# Shaping a minibinder against a Bacillus DUF3231 protein

The target is a DUF3231 family protein from Bacillus, possibly a single domain of it.

Target sequence: MLHYGEVFDIWSYLLAAQGAIASHQVFMNHTGDEDLKKFLESLIENDINSEIEELKTLLKVNGVALPPAPPERPVASIEDIPPGARINDAEIAAAVATGLAAGLVTCSQVMG

The site is largely helical. An alanine-rich stretch from target A90 to L104 offers a nonpolar surface, joined by Y13 and F39. Acidic residues flank it, with D33 and D35 at one end and D47, E51 and E54 toward the other. The binder has 66 residues and engages this site mainly through two helices.

Starting binder: MRERLIRALRTALRLVKAKRRARRARGLPPDPNSWPGVFLAIVVRILGGRTDDPEVKRLIRETVAA

This is the structural model for those sequences.
Amino acid sequence: MLHYGEVFDIWSYLLAAQGAIASHQVFMNHTGDEDLKKFLESLIENDINSEIEELKTLLKVNGVALPPAPPERPVASIEDIPPGARINDAEIAAAVATGLAAGLVTCSQVMG
Amino acid sequence: MRERLIRALRTALRLVKAKRRARRARGLPPDPNSWPGVFLAIVVRILGGRTDDPEVKRLIRETVAA
Repeated sequence: MLHYGEVFDIWSYLLAAQGAIASHQVFMNHTGDEDLKKFLESLIENDINSEIEELKTLLKVNGVALPPAPPERPVASIEDIPPGARINDAEIAAAVATGLAAGLVTCSQVMG
Repeated sequence: MRERLIRALRTALRLVKAKRRARRARGLPPDPNSWPGVFLAIVVRILGGRTDDPEVKRLIRETVAA
């Protein structure tokens, strides 16, 4: 049985994980580096999706409504992205690293 | 989350080492802005001293040494 604080942490984590899927899909559209594409895809496929399903189940058995999920981002060609909207591989890596590391620390990551 | 971070650190560390070896073999200096290196540097900056997980700590130490 989950304590109320644990439910809140799980709900918040699930919200963030679903947002991370969308952002990683956008990053995959920006990179031409196959190692980085595989890295992002692996985070979604092997790790984030599995965690999401486990956490959804845990919330449901505790009677808690699921947080909203953003829509999937379709595959797009970099040629369709205006140059000012493009991000490079180092910027992608920075954003992903920040999200992962902050997520591990984040029982204290309250906005405000 | 923990397992995701551990896998990501292991992957990035293998990739940074591979990229450094490839550049050294071509006579090129290290690339300070390669994406696996940037990933690792940021993880180390955020998590250094902020995690109790022994495997994460070990991977951070290996990253700093690499």

All structures here are computed, and every effect on binding is a prediction drawn from them rather than a measurement.

## Round 1: M1I

M1I is expected to reduce affinity. The binder's N-terminal methionine lies against target Y13, G103 and L104, with a backbone hydrogen bond to E51. Isoleucine keeps all of this and adds L100 and C107, so the contacts don't explain the loss. Its stiffer, branched shape may fit less comfortably.

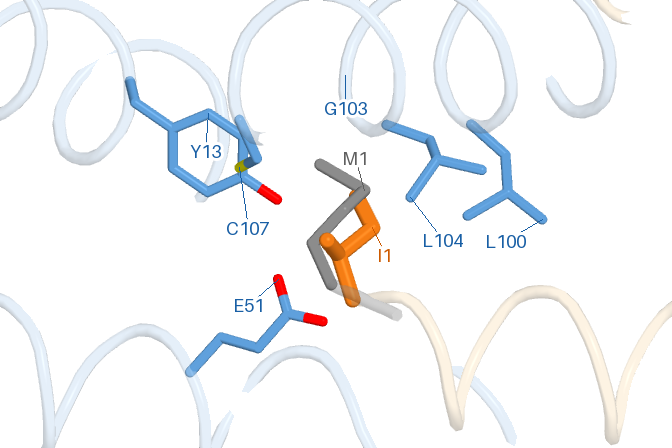
M1I beside target Y13, E51, L100, G103, L104 and C107, with the old side chain gray, the new one orange and target residues blue. In every panel, a dashed line is a polar contact in that particular model; only those that persist from model to model count as bonds in the text.

## Round 2: L15R/W35L/F39V

The predicted effect of L15R/W35L/F39V is strongly negative, and the model cannot place the variant reliably. In the running best, binder L15 touches target D35, W35 hydrogen-bonds to D33 while covering L36 and its neighbors, and F39 meets V96, A97 and L100. Shrinking both aromatics could hollow out the interface, though no single edit can be blamed.

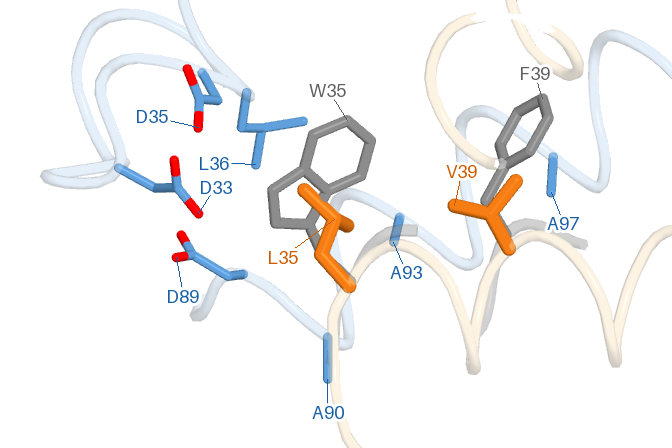
W35L and F39V near target D33, D35, L36, A93 and A97.

## Round 3: T51Y

T51Y leaves predicted affinity about the same. This binder loop threonine only grazes target L104, whereas tyrosine rests on L104 and S108. Binder M1 also picks up packing against target E51, but the added contact brings no evident benefit.

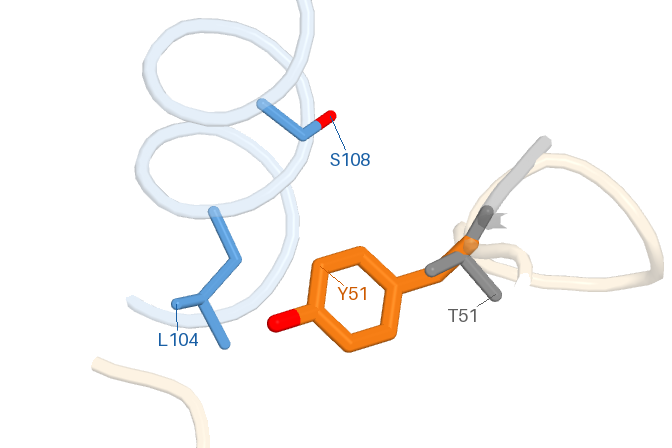
T51Y with target L104 and S108.

## Round 4: R7N

The calculation is indifferent to R7N. Arginine on the binder's first helix forms a salt bridge with target D47, which the shorter, neutral asparagine hardly reaches. The pair seems dispensable, perhaps because water competes well for both charges.

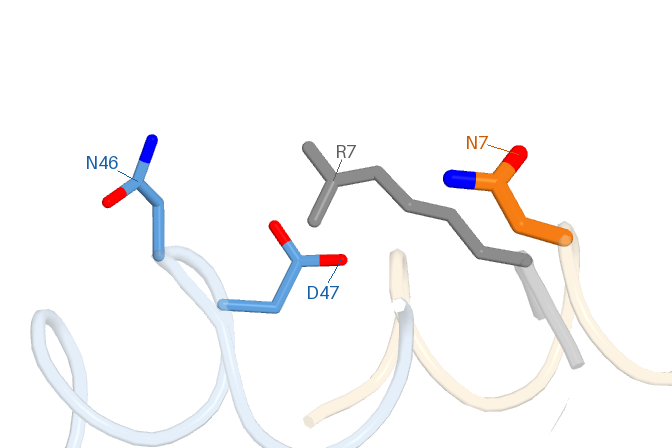
R7N with target N46 and D47.

## Round 5: M1L

M1L is expected to give a weaker binder. Leucine touches target E51 and L104 but gives up Y13, G103 and the backbone hydrogen bond. Both branched replacements have now fared worse with quite different contacts, suggesting that methionine's slender, flexible chain suits this spot.

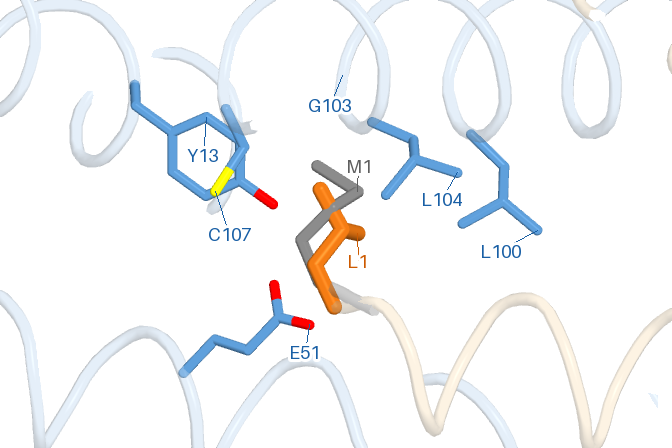
M1L among target Y13, E51, L100, G103, L104 and C107.

## Round 6: F39Y

For F39Y, the predicted effect is neutral. On the binder's second helix, tyrosine keeps the contacts with target F39, V96 and A97 and loses L100. Binder M1 and R4 also lose their hydrogen bonds to target E51 and Y13, respectively. The interface appears to absorb both the hydroxyl and these shifts.

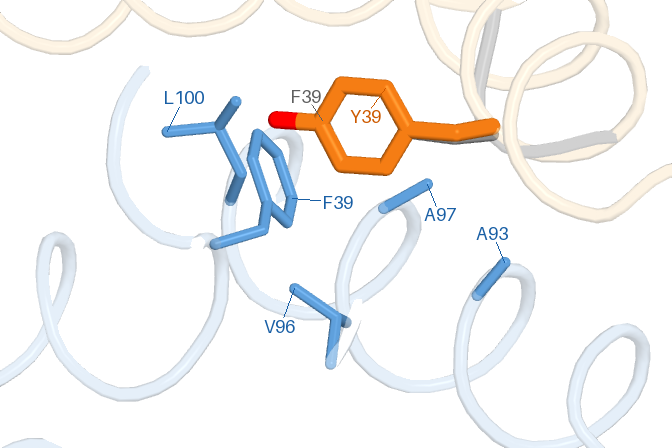
Binder F39Y against target F39, A93, V96, A97 and L100.

## Round 7: M1F/T11Y/V38Y

M1F/T11Y/V38Y is heavily disfavored by the calculation, which yields no trustworthy complex. Originally, binder M1 lies by target Y13 and G103, T11 meets target F39, and V38 sits over A90, A93 and A94. Alanines let a partner helix come close, so added rings may crowd the surfaces apart, although the edits cannot be separated.

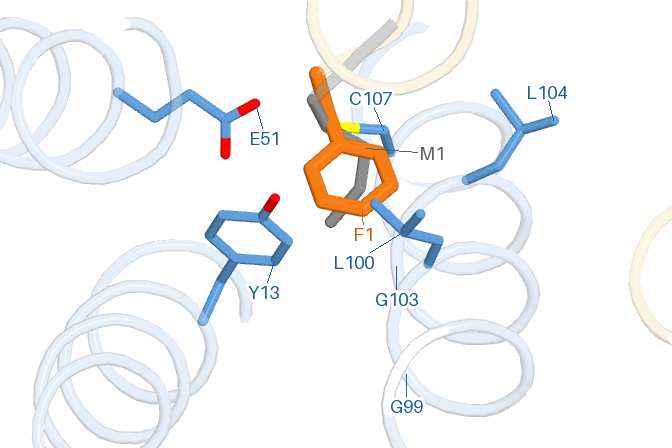
M1F near target Y13, E51, L100, G103, L104 and C107.

## Round 8: L15I/F39Y/I42R

L15I/F39Y/I42R is expected to reduce affinity sharply, and its position on the target is uncertain. F39Y was tolerated alone, which points to the other edits or to the combination. Binder L15 borders target D35, while I42 rests on A94 and A97. Arginine at 42 is a plausible culprit, since those methyl groups offer its charge no partner.

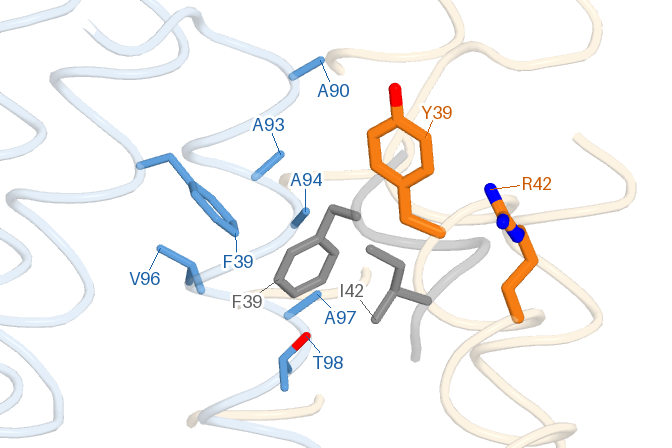
F39Y and I42R, laid onto the earlier design's pose, near target F39, A90, A93, A94, V96 and A97.

## Round 9: W35F

W35F is predicted to bind about as well as the running best. Phenylalanine loses the indole's hydrogen bond to target D33 and the contact with A93, yet packs against D33, D35, L36, F39 and D89. Aromatic coverage probably matters more here than the hydrogen bond.

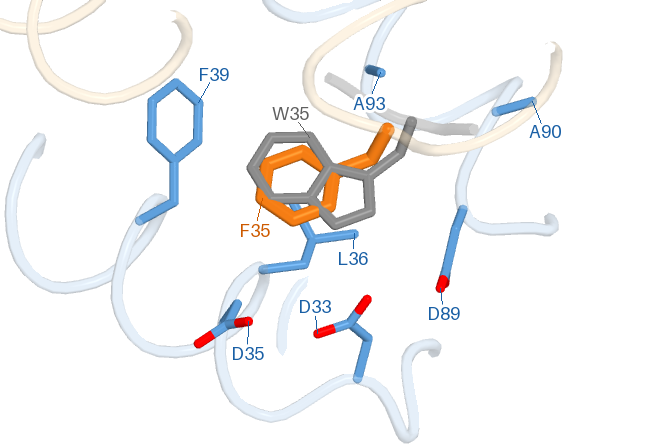
W35F with target D33, D35, L36, F39, D89 and A93.

## Round 10: F39Y/I46W/T51W

The calculation strongly disfavors F39Y/I46W/T51W and settles on no dependable binding mode. In the running best, binder I46 lies on target T98 and A101, and T51 just brushes L104. With F39Y neutral by itself, the tryptophans may be too bulky for this close approach, but neither is tested alone.

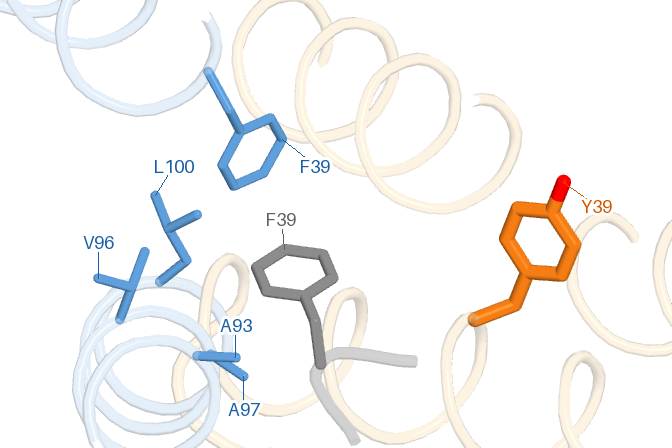
Binder F39Y, laid onto the earlier design's pose, beside target F39, A93, V96, A97 and L100.

## Round 11: R4W/A8F/W35K

R4W/A8F/W35K is expected to be a much weaker binder, with no reliable arrangement to inspect. The edits remove binder R4's salt bridge to target E51, put a ring where A8 meets target F39, and replace the aromatic covering target L36 with lysine. Lost charge pairing, crowding and lost packing could each contribute.

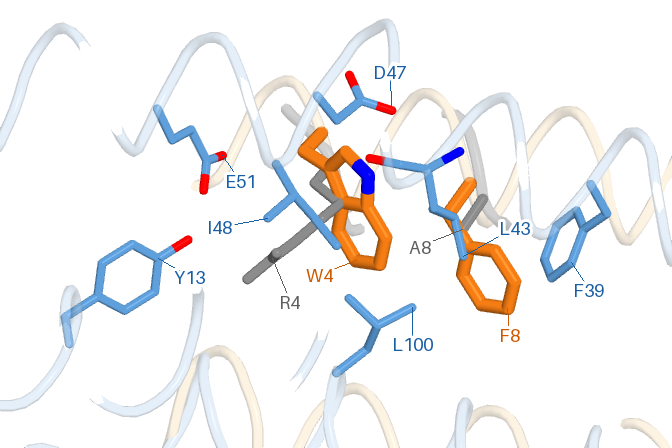
R4W and A8F, laid onto the earlier design's pose, near target Y13, F39, L43, D47, E51 and L100.

## Round 12: T11E/G37D/V43Y

T11E/G37D/V43Y is expected to enhance affinity and becomes the running best. Binder E11 touches target F39 as threonine did, and position 37 makes no persistent contact before or after. Y43 keeps valine's contact with target A97 and extends to L100. Meanwhile, binder R4 leaves target Y13, L43 and I48, gaining S50 and a salt bridge with E54.

Better coverage of the nonpolar surface by tyrosine is an appealing explanation, but the gain belongs to the three edits together, and all are carried forward.

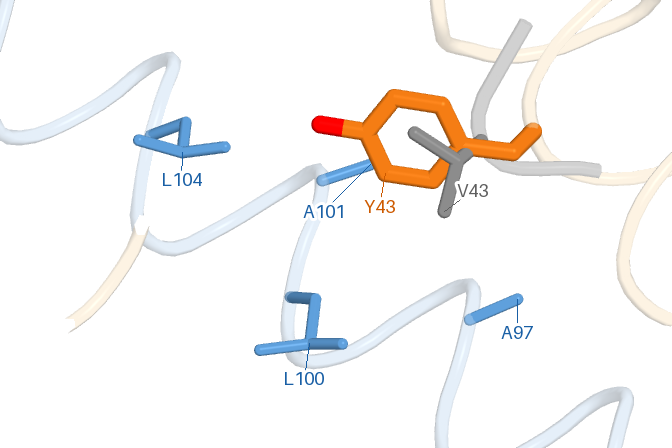
V43Y with target A97, L100, A101 and L104.

## Round 13: R4H

R4H has a negative predicted effect. Arginine in the running best pairs with target E51 and E54. Histidine instead hydrogen-bonds to D47, S50 and the N46 backbone, while binder M1 loses target Y13 and L5 loses G103. A short, mostly neutral ring seems a poor substitute for a long cation in this acidic patch, despite its new bonds.

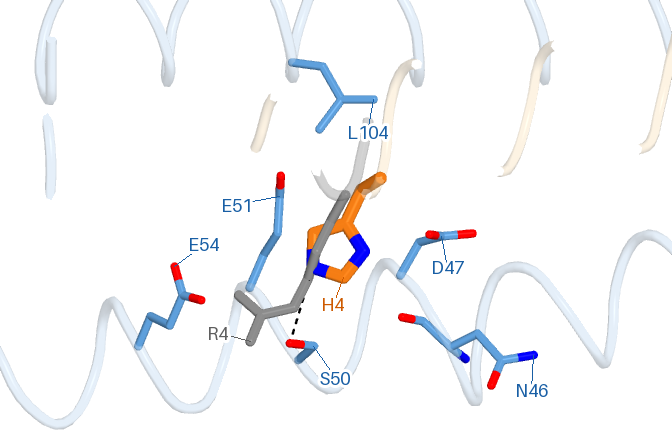
R4H among target N46, D47, S50, E51, E54 and L104.

## Round 14: F39L

F39L makes little difference to predicted affinity. Binder F39 now spans target A93, V96, A97 and L100, and leucine keeps only A93. That so much contact can go suggests this position does not need a ring.

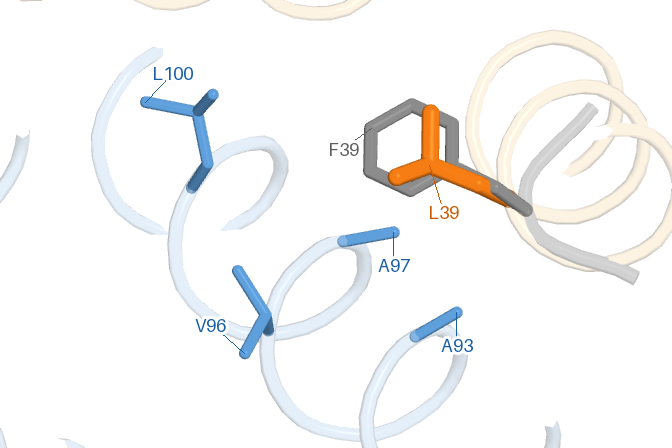
F39L with target A93, V96, A97 and L100.

## Round 15: R4S/L5S/K19E

With R4S/L5S/K19E, the predicted effect is severely negative and no convincing complex emerges. The serines remove binder R4's salt bridges and L5's packing on target G103 and L104. K19 had paired with target D33 and D35, which glutamate would probably repel. The first helix thus loses support at both ends, in unknown shares.

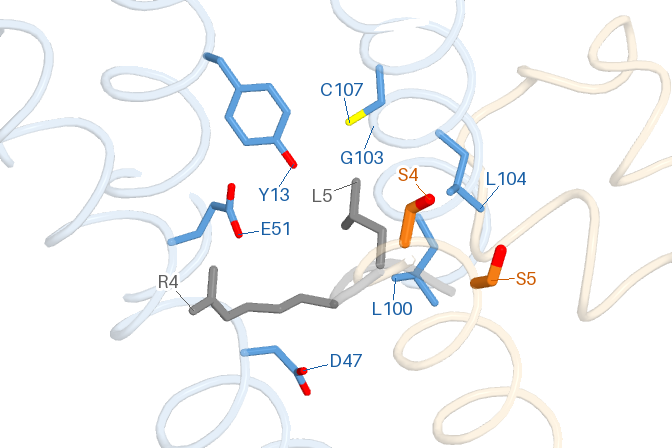
R4S and L5S, laid onto the earlier design's pose, near target Y13, D47, E51, L100, G103 and L104.

## Round 16: R2K/L15A/F39M

R2K/L15A/F39M is neither favored nor disfavored by the calculation. Binder K2 settles against target C107, which arginine only skimmed, and A15 loses leucine's contact with target D35. M39 keeps A93 and A97, trading V96 and L100 for target F39. Effects could cancel, but the result fits a tolerant position 39.

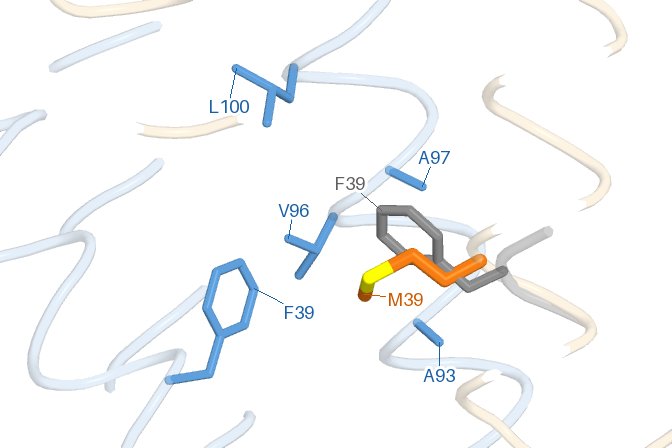
Binder F39M against target F39, A93, V96, A97 and L100.

## Round 17: T51I

T51I is favored by the calculation and joins the running best. Threonine was only brushing target S108, whereas isoleucine packs against L104. Binder Y43 gains hydrogen bonds to the backbone of target A97 and A101, while binder L47 loses A101.

Tyrosine at 51 also reached L104 without benefit, albeit in the starting design. The gain may therefore reflect isoleucine's compact nonpolar shape, the reseating of Y43, or both.

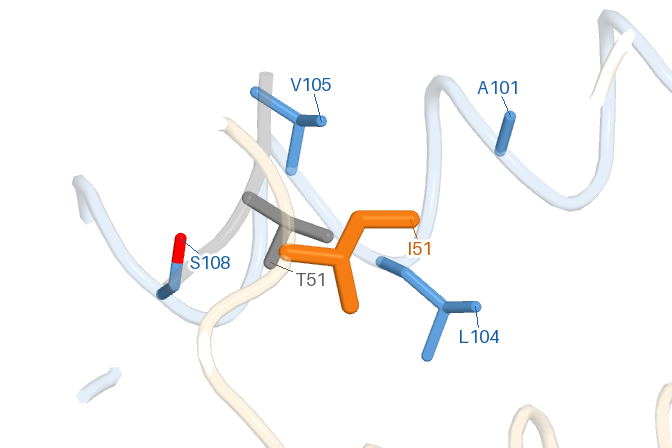
T51I with target A101, L104, V105 and S108.

## Round 18: L5N/E11Y/I42Y

L5N/E11Y/I42Y is expected to reduce affinity greatly. Binder N5 keeps target L104 and exchanges G103 for L100, placing a polar amide against leucines. Y11 still meets target F39. Y42 shifts from target A97 to A94, and neighboring Y43 loses both its packing and its hydrogen bond to A97. A poorly satisfied amide and a displaced second helix are plausible causes, though neither is isolated.

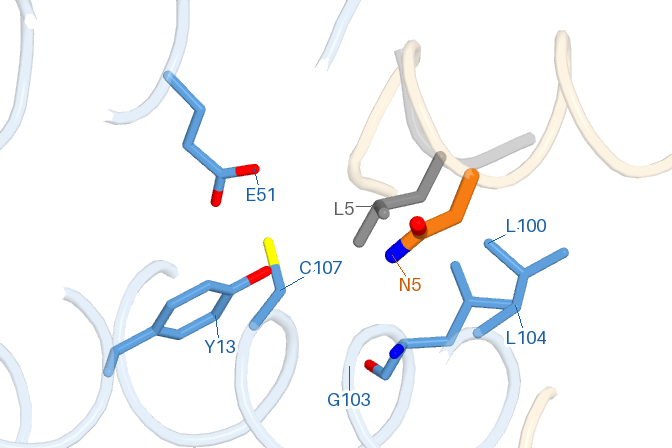
L5N among target Y13, E51, L100, G103, L104 and C107.

## What the target wants

The best design overall is that of round 17, carrying T11E/G37D/V43Y/T51I. It is expected to be a much stronger binder than the start, and its interface is modeled with confidence.

Final binder: MRERLIRALREALRLVKAKRRARRARGLPPDPNSWPDVFLAIYVRILGGRIDDPEVKRLIRETVAA

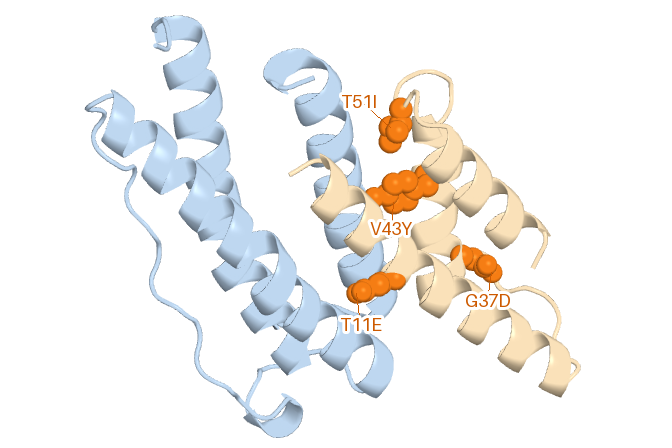
The final complex, with the target pale blue, the binder pale orange and side chains that differ from the start as orange spheres.

The predictions favor a closely fitted nonpolar center with positive charge at its acidic edges. On the binder's second helix, V38, I42 and I46 lie over target A94, A97 and A101, and Y43 adds packing and hydrogen bonds to the target backbone. Binder L5 and I51 cover target L104, with isoleucine at 51 the only edit to help by itself. Methionine is preferred at position 1 over isoleucine or leucine.

At the edges, the calculations favor arginine over histidine at binder position 4, facing target E54. K19 pairs with target D33 and D35, though it is never changed alone, and R7's salt bridge appears optional. Position 35 accepts tryptophan or phenylalanine, while 39 tolerates several sizable, largely nonpolar side chains.

The predictions argue against combinations that put bulk or charge at binder 38, 42 or 46, make position 5 polar, remove the ring at 35 or reverse the charge at 19. Those warnings all come from grouped edits, so they are less certain for any one position.